Target, primosomal replication protein N from Betaproteobacteria (possibly a single domain): MLDGELVELDTLRYTPAGVARIALKIRHTSTQQEAGVERKVQCDIPALALGVAAKQASEMQVGQRVRVEGFLAQRSLRITQLVLHINNIILG

Starting nanobody, numbered sequentially along its chain like the target: DVQLQESGGGLVQAGGSLRLSCAASGSIFSFLVTGWWRQAPGKEREFVARIERGEPPVLADSVKGRFTISIDSAENTLALQMNRLKPEDTAVYYCFAVNLDEYWGQGTQVTVSS

Computed backbone of the complex, before any changes:
Amino acid sequence: MLDGELVELDTLRYTPAGVARIALKIRHTSTQQEAGVERKVQCDIPALALGVAAKQASEMQVGQRVRVEGFLAQRSLRITQLVLHINNIILG
Amino acid sequence: DVQLQESGGGLVQAGGSLRLSCAASGSIFSFLVTGWWRQAPGKEREFVARIERGEPPVLADSVKGRFTISIDSAENTLALQMNRLKPEDTAVYYCFAVNLDEYWGQGTQVTVSS
Repeated sequence: MLDGELVELDTLRYTPAGVARIALKIRHTSTQQEAGVERKVQCDIPALALGVAAKQASEMQVGQRVRVEGFLAQRSLRITQLVLHINNIILG
Repeated sequence: DVQLQESGGGLVQAGGSLRLSCAASGSIFSFLVTGWWRQAPGKEREFVARIERGEPPVLADSVKGRFTISIDSAENTLALQMNRLKPEDTAVYYCFAVNLDEYWGQGTQVTVSS
């Protein structure tokens, strides 16, 4: 489960099979302890949603807070960049 | 490296039935979406039916009430039961499966005679 702010939301598109697909970016911030020192961390996480999750994401707006369940994997078989593949996304 | 193979096509008289199967080289349950498209000669491909994990099946309006889509876990196949076939259903039927990538079968011919 990842919390963050939706900072980028691309246009909803469909694969050749008609499966909904959308790319987005989630800004995650937290405060962590590292070797006894407080450290603020921020990252913008590229993410991809398919099917129902893509349609749900397409109704959201940049600036909204989201909670996401998913897994890290390559963007495709040939593109090694890691992206968050979304199983579920909700506002909150 | 997934391979999909359709079977069960053939020639049938109008009003008859056929059952198509689509076998996957891996587990059919590893896909988020599986389904069928069809294409008649000289026409654009047409959506037929799909199953998305966790969702009710979706069928095209032209086949609702006549076609049923299901997954056979014992056989590790996607199935399309086609009843009350019409000549307009004549086409090559392609199965597809989608997870991180999208896979298509080679197609099976369905011919419905008057």

The target site combined a turn at Pro16 and Ala17, strands carrying Val19, Leu48, Leu50 and His85, a helix starting near Val52, and a loop spanning Arg75 to Leu77. The starting nanobody met it with all three CDRs and several framework residues. All structures and binding effects were predictions from scoring modelled interfaces, and none was measured.

The first mutant, Asn99→Gly + Tyr103→Thr, was predicted to bind more tightly and became the running best. In CDR3, position 99 only grazed target Leu50 before and after, while position 103 lost a faint touch on target Leu77. Glycine may have eased the loop's conformation, but these contacts did not explain the gain.

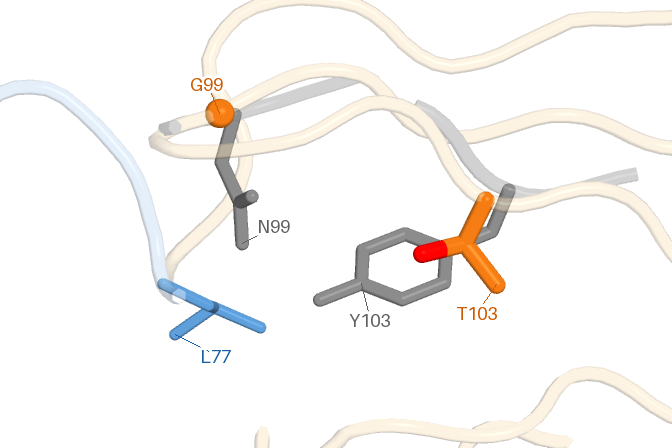
Asn99→Gly + Tyr103→Thr with target Leu77, showing old side chains in gray, new ones in orange and target residues in blue. Only one of the repeated predictions is pictured each time, with dashes for its possible hydrogen bonds; the text goes by what most predictions agree on, which may be fewer bonds.

With Arg53→Asn + Phe96→Met, predicted affinity decreased sharply, and no reliable binding arrangement emerged. Arg53 in CDR2 had made no consistent target contact, whereas Phe96 in CDR3 had rested on target Ala17. Either mutation could have been responsible.

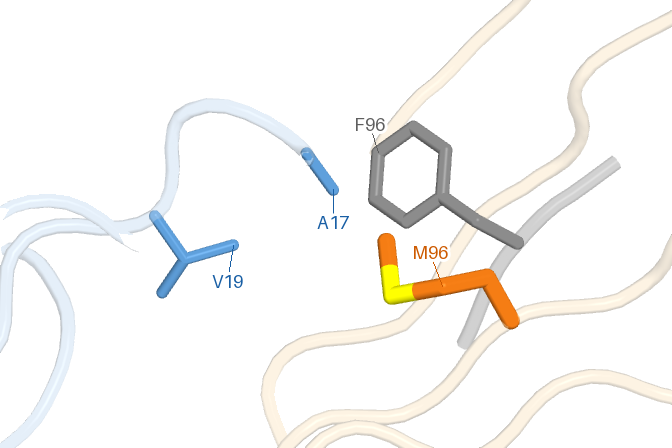
Phe96→Met with target Ala17 and Val19.

Phe96→Met + Val98→Ile was strongly disfavored by the calculation. These CDR3 residues had covered target Ala17 and Val19, respectively. Both replacements were hydrophobic, yet the complex could not be modelled confidently, suggesting that nonpolar character alone was insufficient.

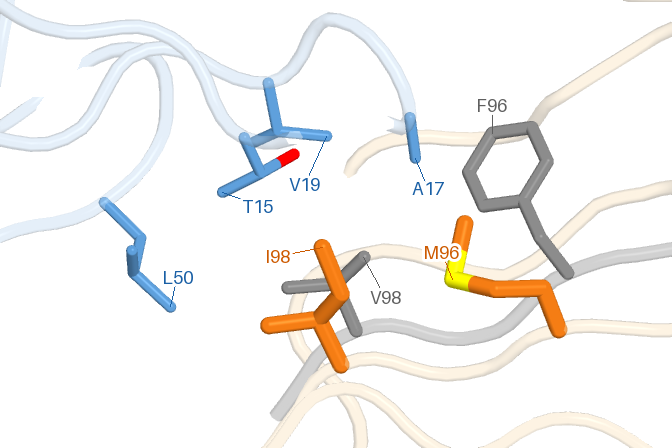
Val98→Ile + Phe96→Met with target Thr15, Ala17, Val19 and Leu50.

The Leu32→Met + Phe96→Leu mutant was predicted to bind far more weakly. Leu32 in CDR1 had lain against target Leu50, so the pair altered that contact and the one with target Ala17 together. Without a dependable model, their effects could not be separated.

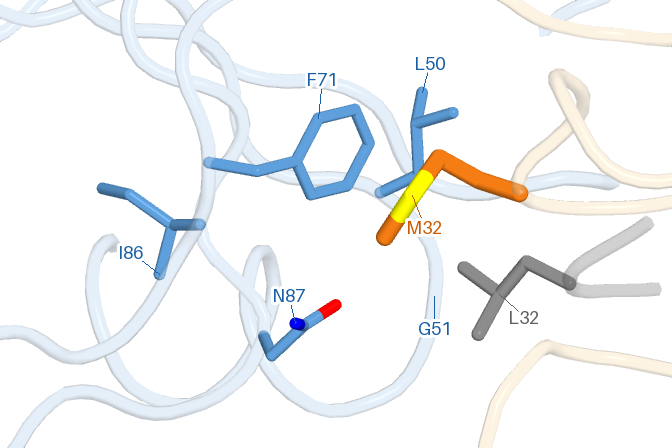
Leu32→Met with target Leu50, Gly51, Phe71, Ile86 and Asn87.

Glu52→Phe + Leu100→Phe brought a large decrease in predicted affinity and left the nanobody's placement uncertain. Glu52 in CDR2 had nestled against target Gly51 and Val52, hydrogen bonding to the latter's backbone, which a phenylalanine side chain cannot do. Leu100 in CDR3 had contacted target His85.

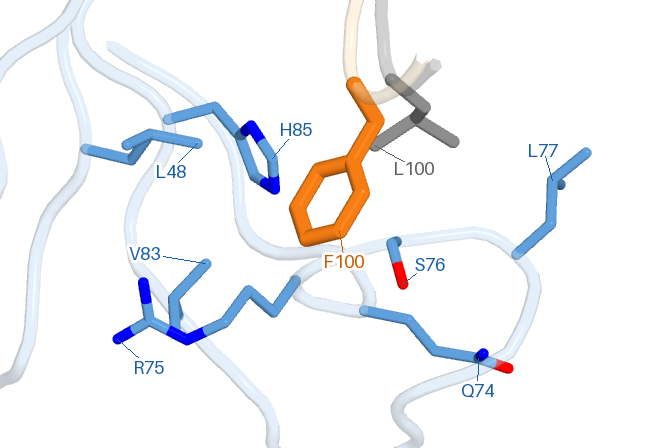
Leu100→Phe, laid onto the earlier design's pose, with target Leu48, Gln74, Arg75, Ser76, Leu77, Val83 and His85.

The calculation heavily disfavored Phe96→Trp + Asp101→Gly. In the running best, Asp101 in CDR3 leaned on target Leu77 and hydrogen bonded to its backbone. The mutant removed that side chain and enlarged the ring beside target Ala17, and it yielded no trustworthy pose.

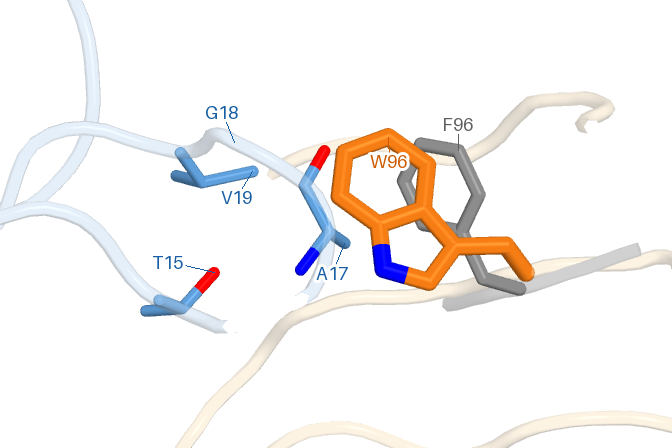
Phe96→Trp, laid onto the earlier design's pose, with target Thr15, Ala17, Gly18 and Val19.

For Phe29→Asp + Glu55→His, predicted affinity increased, making this the running best. Position 29 in CDR1 had no lasting target contact in either form. In CDR2, His55 lay against target Val52 as Glu55 had. A largely neutral ring may suit that nonpolar neighbor better than a carboxylate, although neither mutation was tested alone.

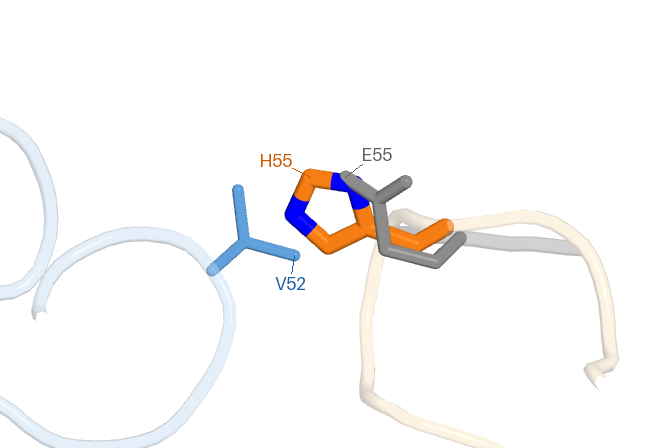
Glu55→His with target Val52.

Glu52→Asp + Leu100→Phe was predicted to bind much more weakly. The nanobody shifted, and Phe100 exchanged leucine's glancing contacts for packing on target Leu48, Arg75 and Val83 and a backbone hydrogen bond to target Arg21. The shorter Asp52 kept the hydrogen bond to target Val52 but lost its packing there and on Gly51, while nanobody Asp101 left target Leu77. Those losses may have outweighed the new contacts.

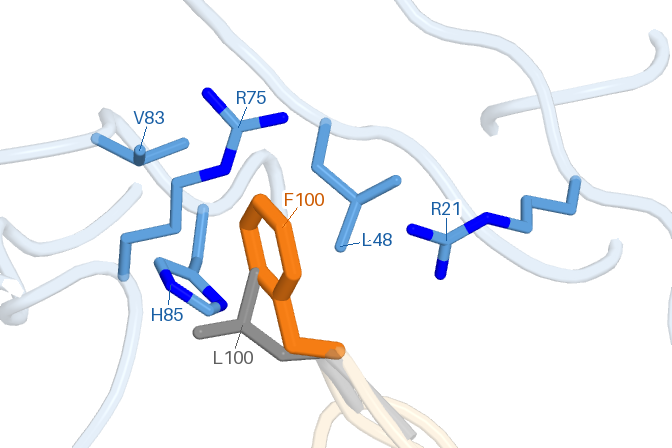
Leu100→Phe, with the old binder laid onto the new pose, beside target Arg21, Leu48, Arg75, Val83 and His85.

Predicted affinity fell steeply with Phe96→Leu + Leu100→Ile. Phe96 had covered target Ala17, while Leu100 only brushed target residues 73 to 76 and His85. No convincing complex was found, so the cause remained unclear.

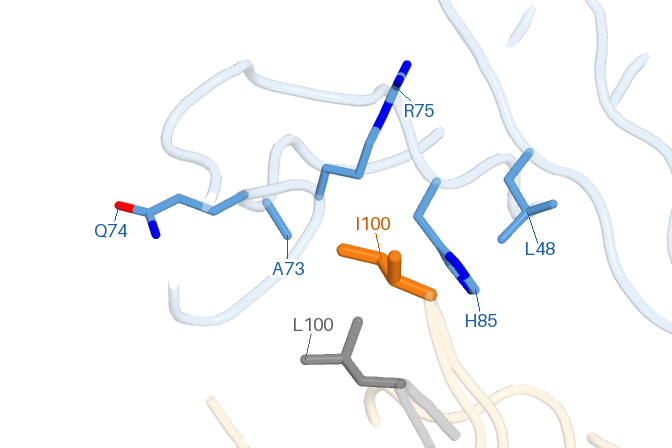
Leu100→Ile with target Leu48, Ala73, Gln74, Arg75 and His85.

Phe96→Arg + Asp101→Gly was strongly disfavored by the calculation. It introduced a charge where a nonpolar ring had met target Ala17 and removed the side chain resting on target Leu77. Either could have been costly, but the model was too uncertain to tell.

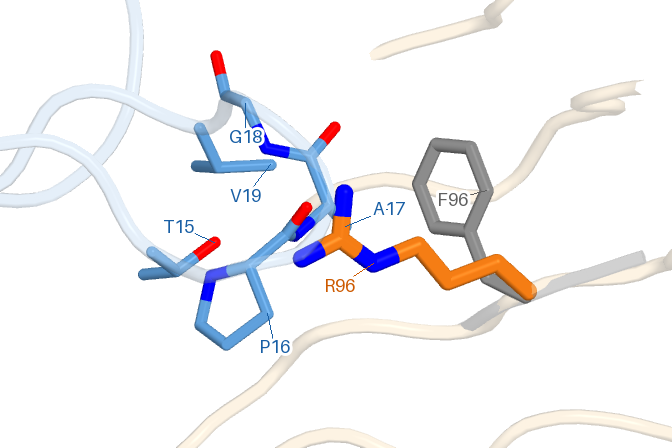
Phe96→Arg, laid onto the earlier design's pose, with target Thr15, Pro16, Ala17, Gly18 and Val19.

The mutant Val33→Ile + Glu52→Tyr was predicted to bind far more weakly and could not be placed reliably. Val33 in CDR1 had touched target Val19. Isoleucine added little bulk there, whereas tyrosine put a large ring where glutamate had bonded to the backbone of target Val52, plausibly the greater disruption.

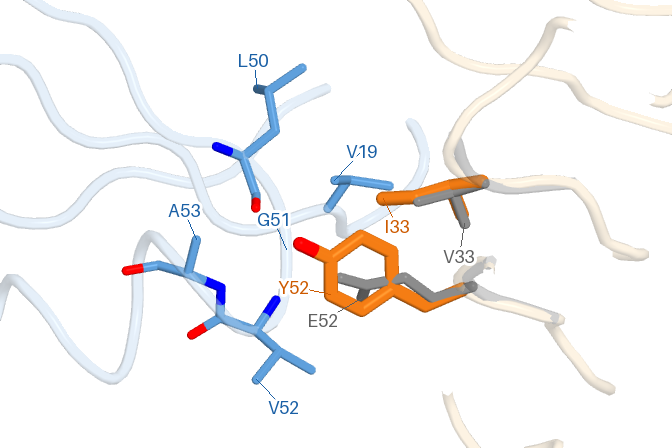
Glu52→Tyr + Val33→Ile, laid onto the earlier design's pose, with target Val19, Leu50, Gly51, Val52 and Ala53.

Leu32→Phe + Glu52→Gly greatly decreased predicted affinity. Phe32 reached beyond target Leu50 to Val19 and Gly51, but Gly52 made no consistent contact. Nanobody Val33 and His55 also lost their packing on target Val19 and Val52, respectively. The broader ring apparently could not compensate for a loosened CDR2.

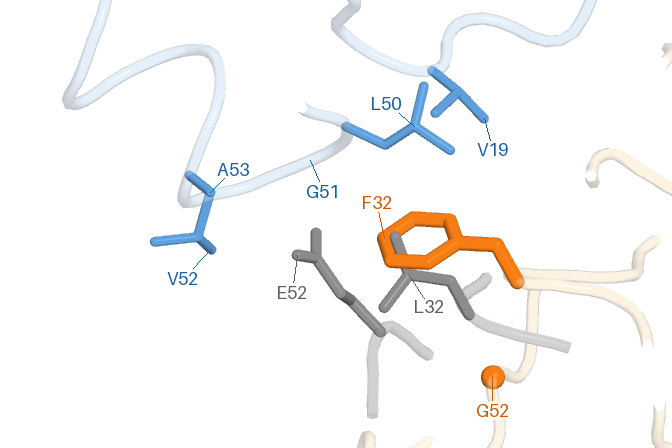
Leu32→Phe + Glu52→Gly with target Val19, Leu50, Gly51, Val52 and Ala53.

For Arg50→Lys + Glu52→Met + Gly99→Tyr, the calculation predicted much weaker binding, with no credible pose. Lysine retained the CDR2 positive charge that had sat near target Lys55, and methionine lacked glutamate's hydrogen-bonding carboxylate. Tyrosine replaced a flexible glycine that had only skimmed target Leu50.

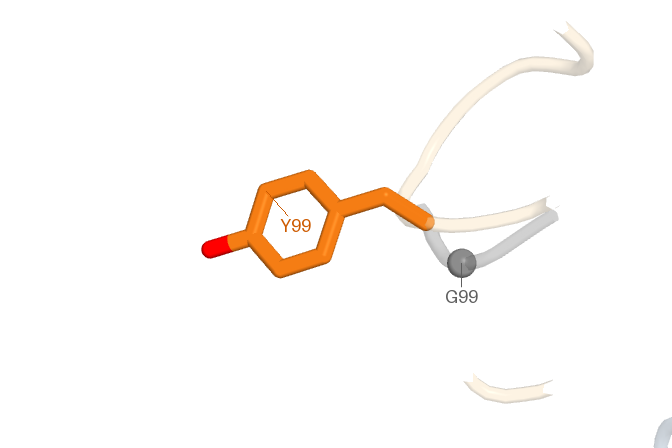
Gly99→Tyr, laid onto the earlier design's pose, with no target residue close enough to be drawn.

Glu52→Asp + His55→Gln was heavily disfavored by the calculation. Gln55 still packed on target Val52, and nanobody Arg50 moved away from target Lys55 to bond with the backbone of target Gly18. Asp52, however, only grazed target Gly51 and Val52 and lost the hydrogen bond. This suggested that glutamate's reach mattered as well as its charge.

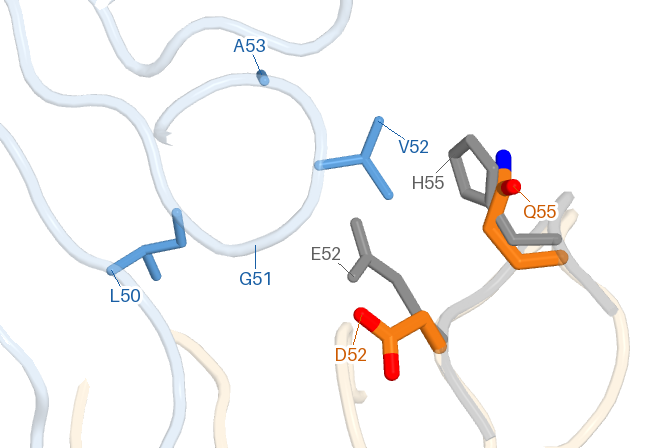
Glu52→Asp + His55→Gln with target Leu50, Gly51, Val52 and Ala53.

A large drop in predicted affinity followed Val33→Ile + Glu102→Tyr, which gave no dependable complex. Glu102 in CDR3 had packed on target Pro16 and Ala17, hydrogen bonding to Thr15 and the Ala17 backbone. Tyrosine probably could not reproduce that arrangement, though the change beside target Val19 may have contributed.

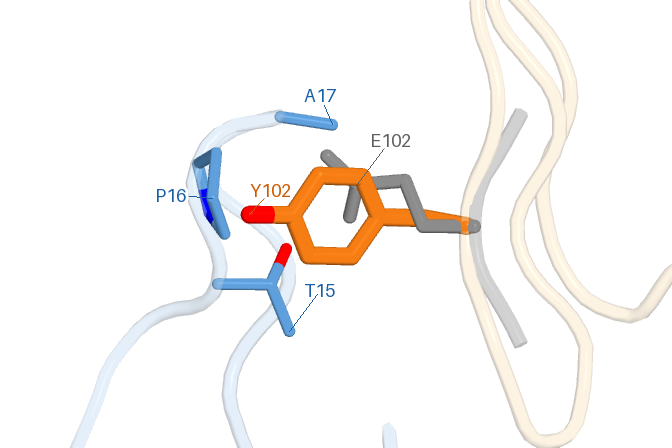
Glu102→Tyr, laid onto the earlier design's pose, with target Thr15, Pro16 and Ala17.

Ser30→Gly + Val98→Ile + Leu100→Phe was predicted to bind more tightly and became the running best. The pose shifted, bringing Gly30 in CDR1 into light contact with target Phe71 and His85. Ile98 extended from target Val19 to Thr15 and Leu50, while Phe100 packed on target Arg75 and Val83 and made a backbone hydrogen bond to target Arg21. Nanobody Leu32 gained target Leu48, Phe71 and His85.

This wider hydrophobic coverage apparently outweighed the packing lost between nanobody Glu52 and target Val52, and between nanobody Asp101 and target Leu77. Unlike the earlier Phe100 mutants, this one retained Glu52, though its other mutations also differed.

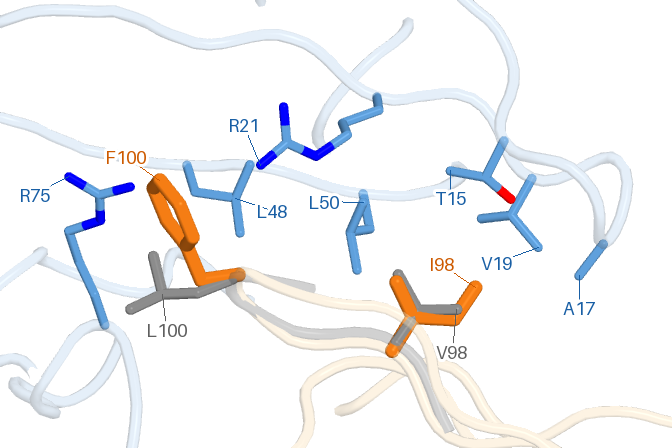
Leu100→Phe + Val98→Ile, with the old binder laid onto the new pose, beside target Thr15, Ala17, Val19, Arg21, Leu48, Leu50 and Arg75.

Phe96→Val + Phe100→Trp was favored by the calculation and carried forward. Trp100 kept phenylalanine's contacts, and its larger ring also reached target Leu48. Val96 made no steady target contact, but nanobody Trp37 gained packing on target Val19, and Glu102 on target Ala17. Phe96 was therefore replaceable here, perhaps because of the shifted pose or the accompanying tryptophan.

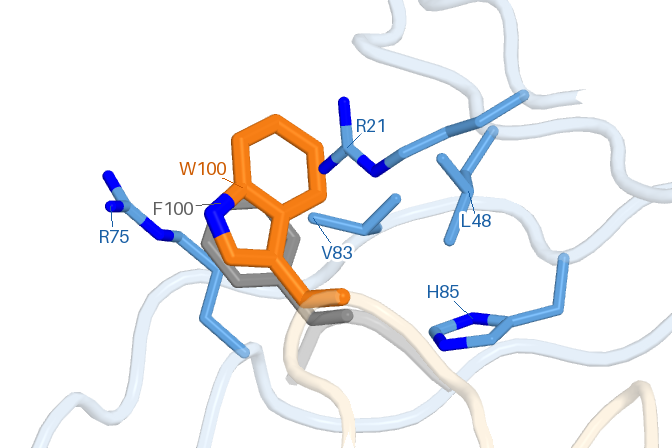
Phe100→Trp with target Arg21, Leu48, Arg75, Val83 and His85.

That mutant was the best overall, with a confidently modelled interface and far tighter predicted binding than the start. It carried Phe29→Asp + Ser30→Gly + Glu55→His + Phe96→Val + Val98→Ile + Asn99→Gly + Leu100→Trp + Tyr103→Thr.

Final sequence: DVQLQESGGGLVQAGGSLRLSCAASGSIDGFLVTGWWRQAPGKEREFVARIERGHPPVLADSVKGRFTISIDSAENTLALQMNRLKPEDTAVYYCVAIGWDETWGQGTQVTVSS

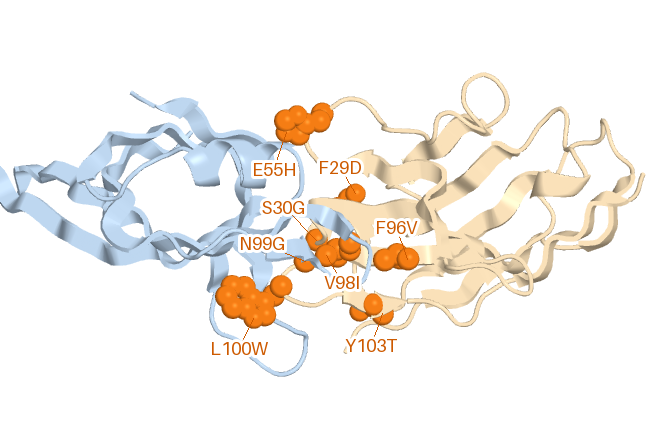
The whole final complex, with the target in pale blue, the nanobody in pale orange and side chains that differ from the start as orange spheres.

For this target, the predictions favored hydrophobic coverage of the strands, flanked by hydrogen bonds to exposed backbone. On the nanobody, that meant a large aromatic at position 100 against target Leu48, Arg75 and Val83, with aliphatic residues at 32, 33 and 98 around target Leu50. Glu102 and framework Trp37 held the target's turn at Ala17. Glu52 bonded to the backbone of target Val52, while His55 packed on that valine and bonded to the backbone of target Asn87.

The predictions argued most consistently against replacing Glu52, since shorter, nonpolar and aromatic substitutes all appeared only in strongly disfavored mutants. Replacing Glu102 or enlarging Val33 also looked risky, on thinner evidence, and position 96 accepted a change only as valine alongside Trp100 in the shifted pose. Because every mutant combined mutations, these preferences are inferences that depend on the surrounding residues.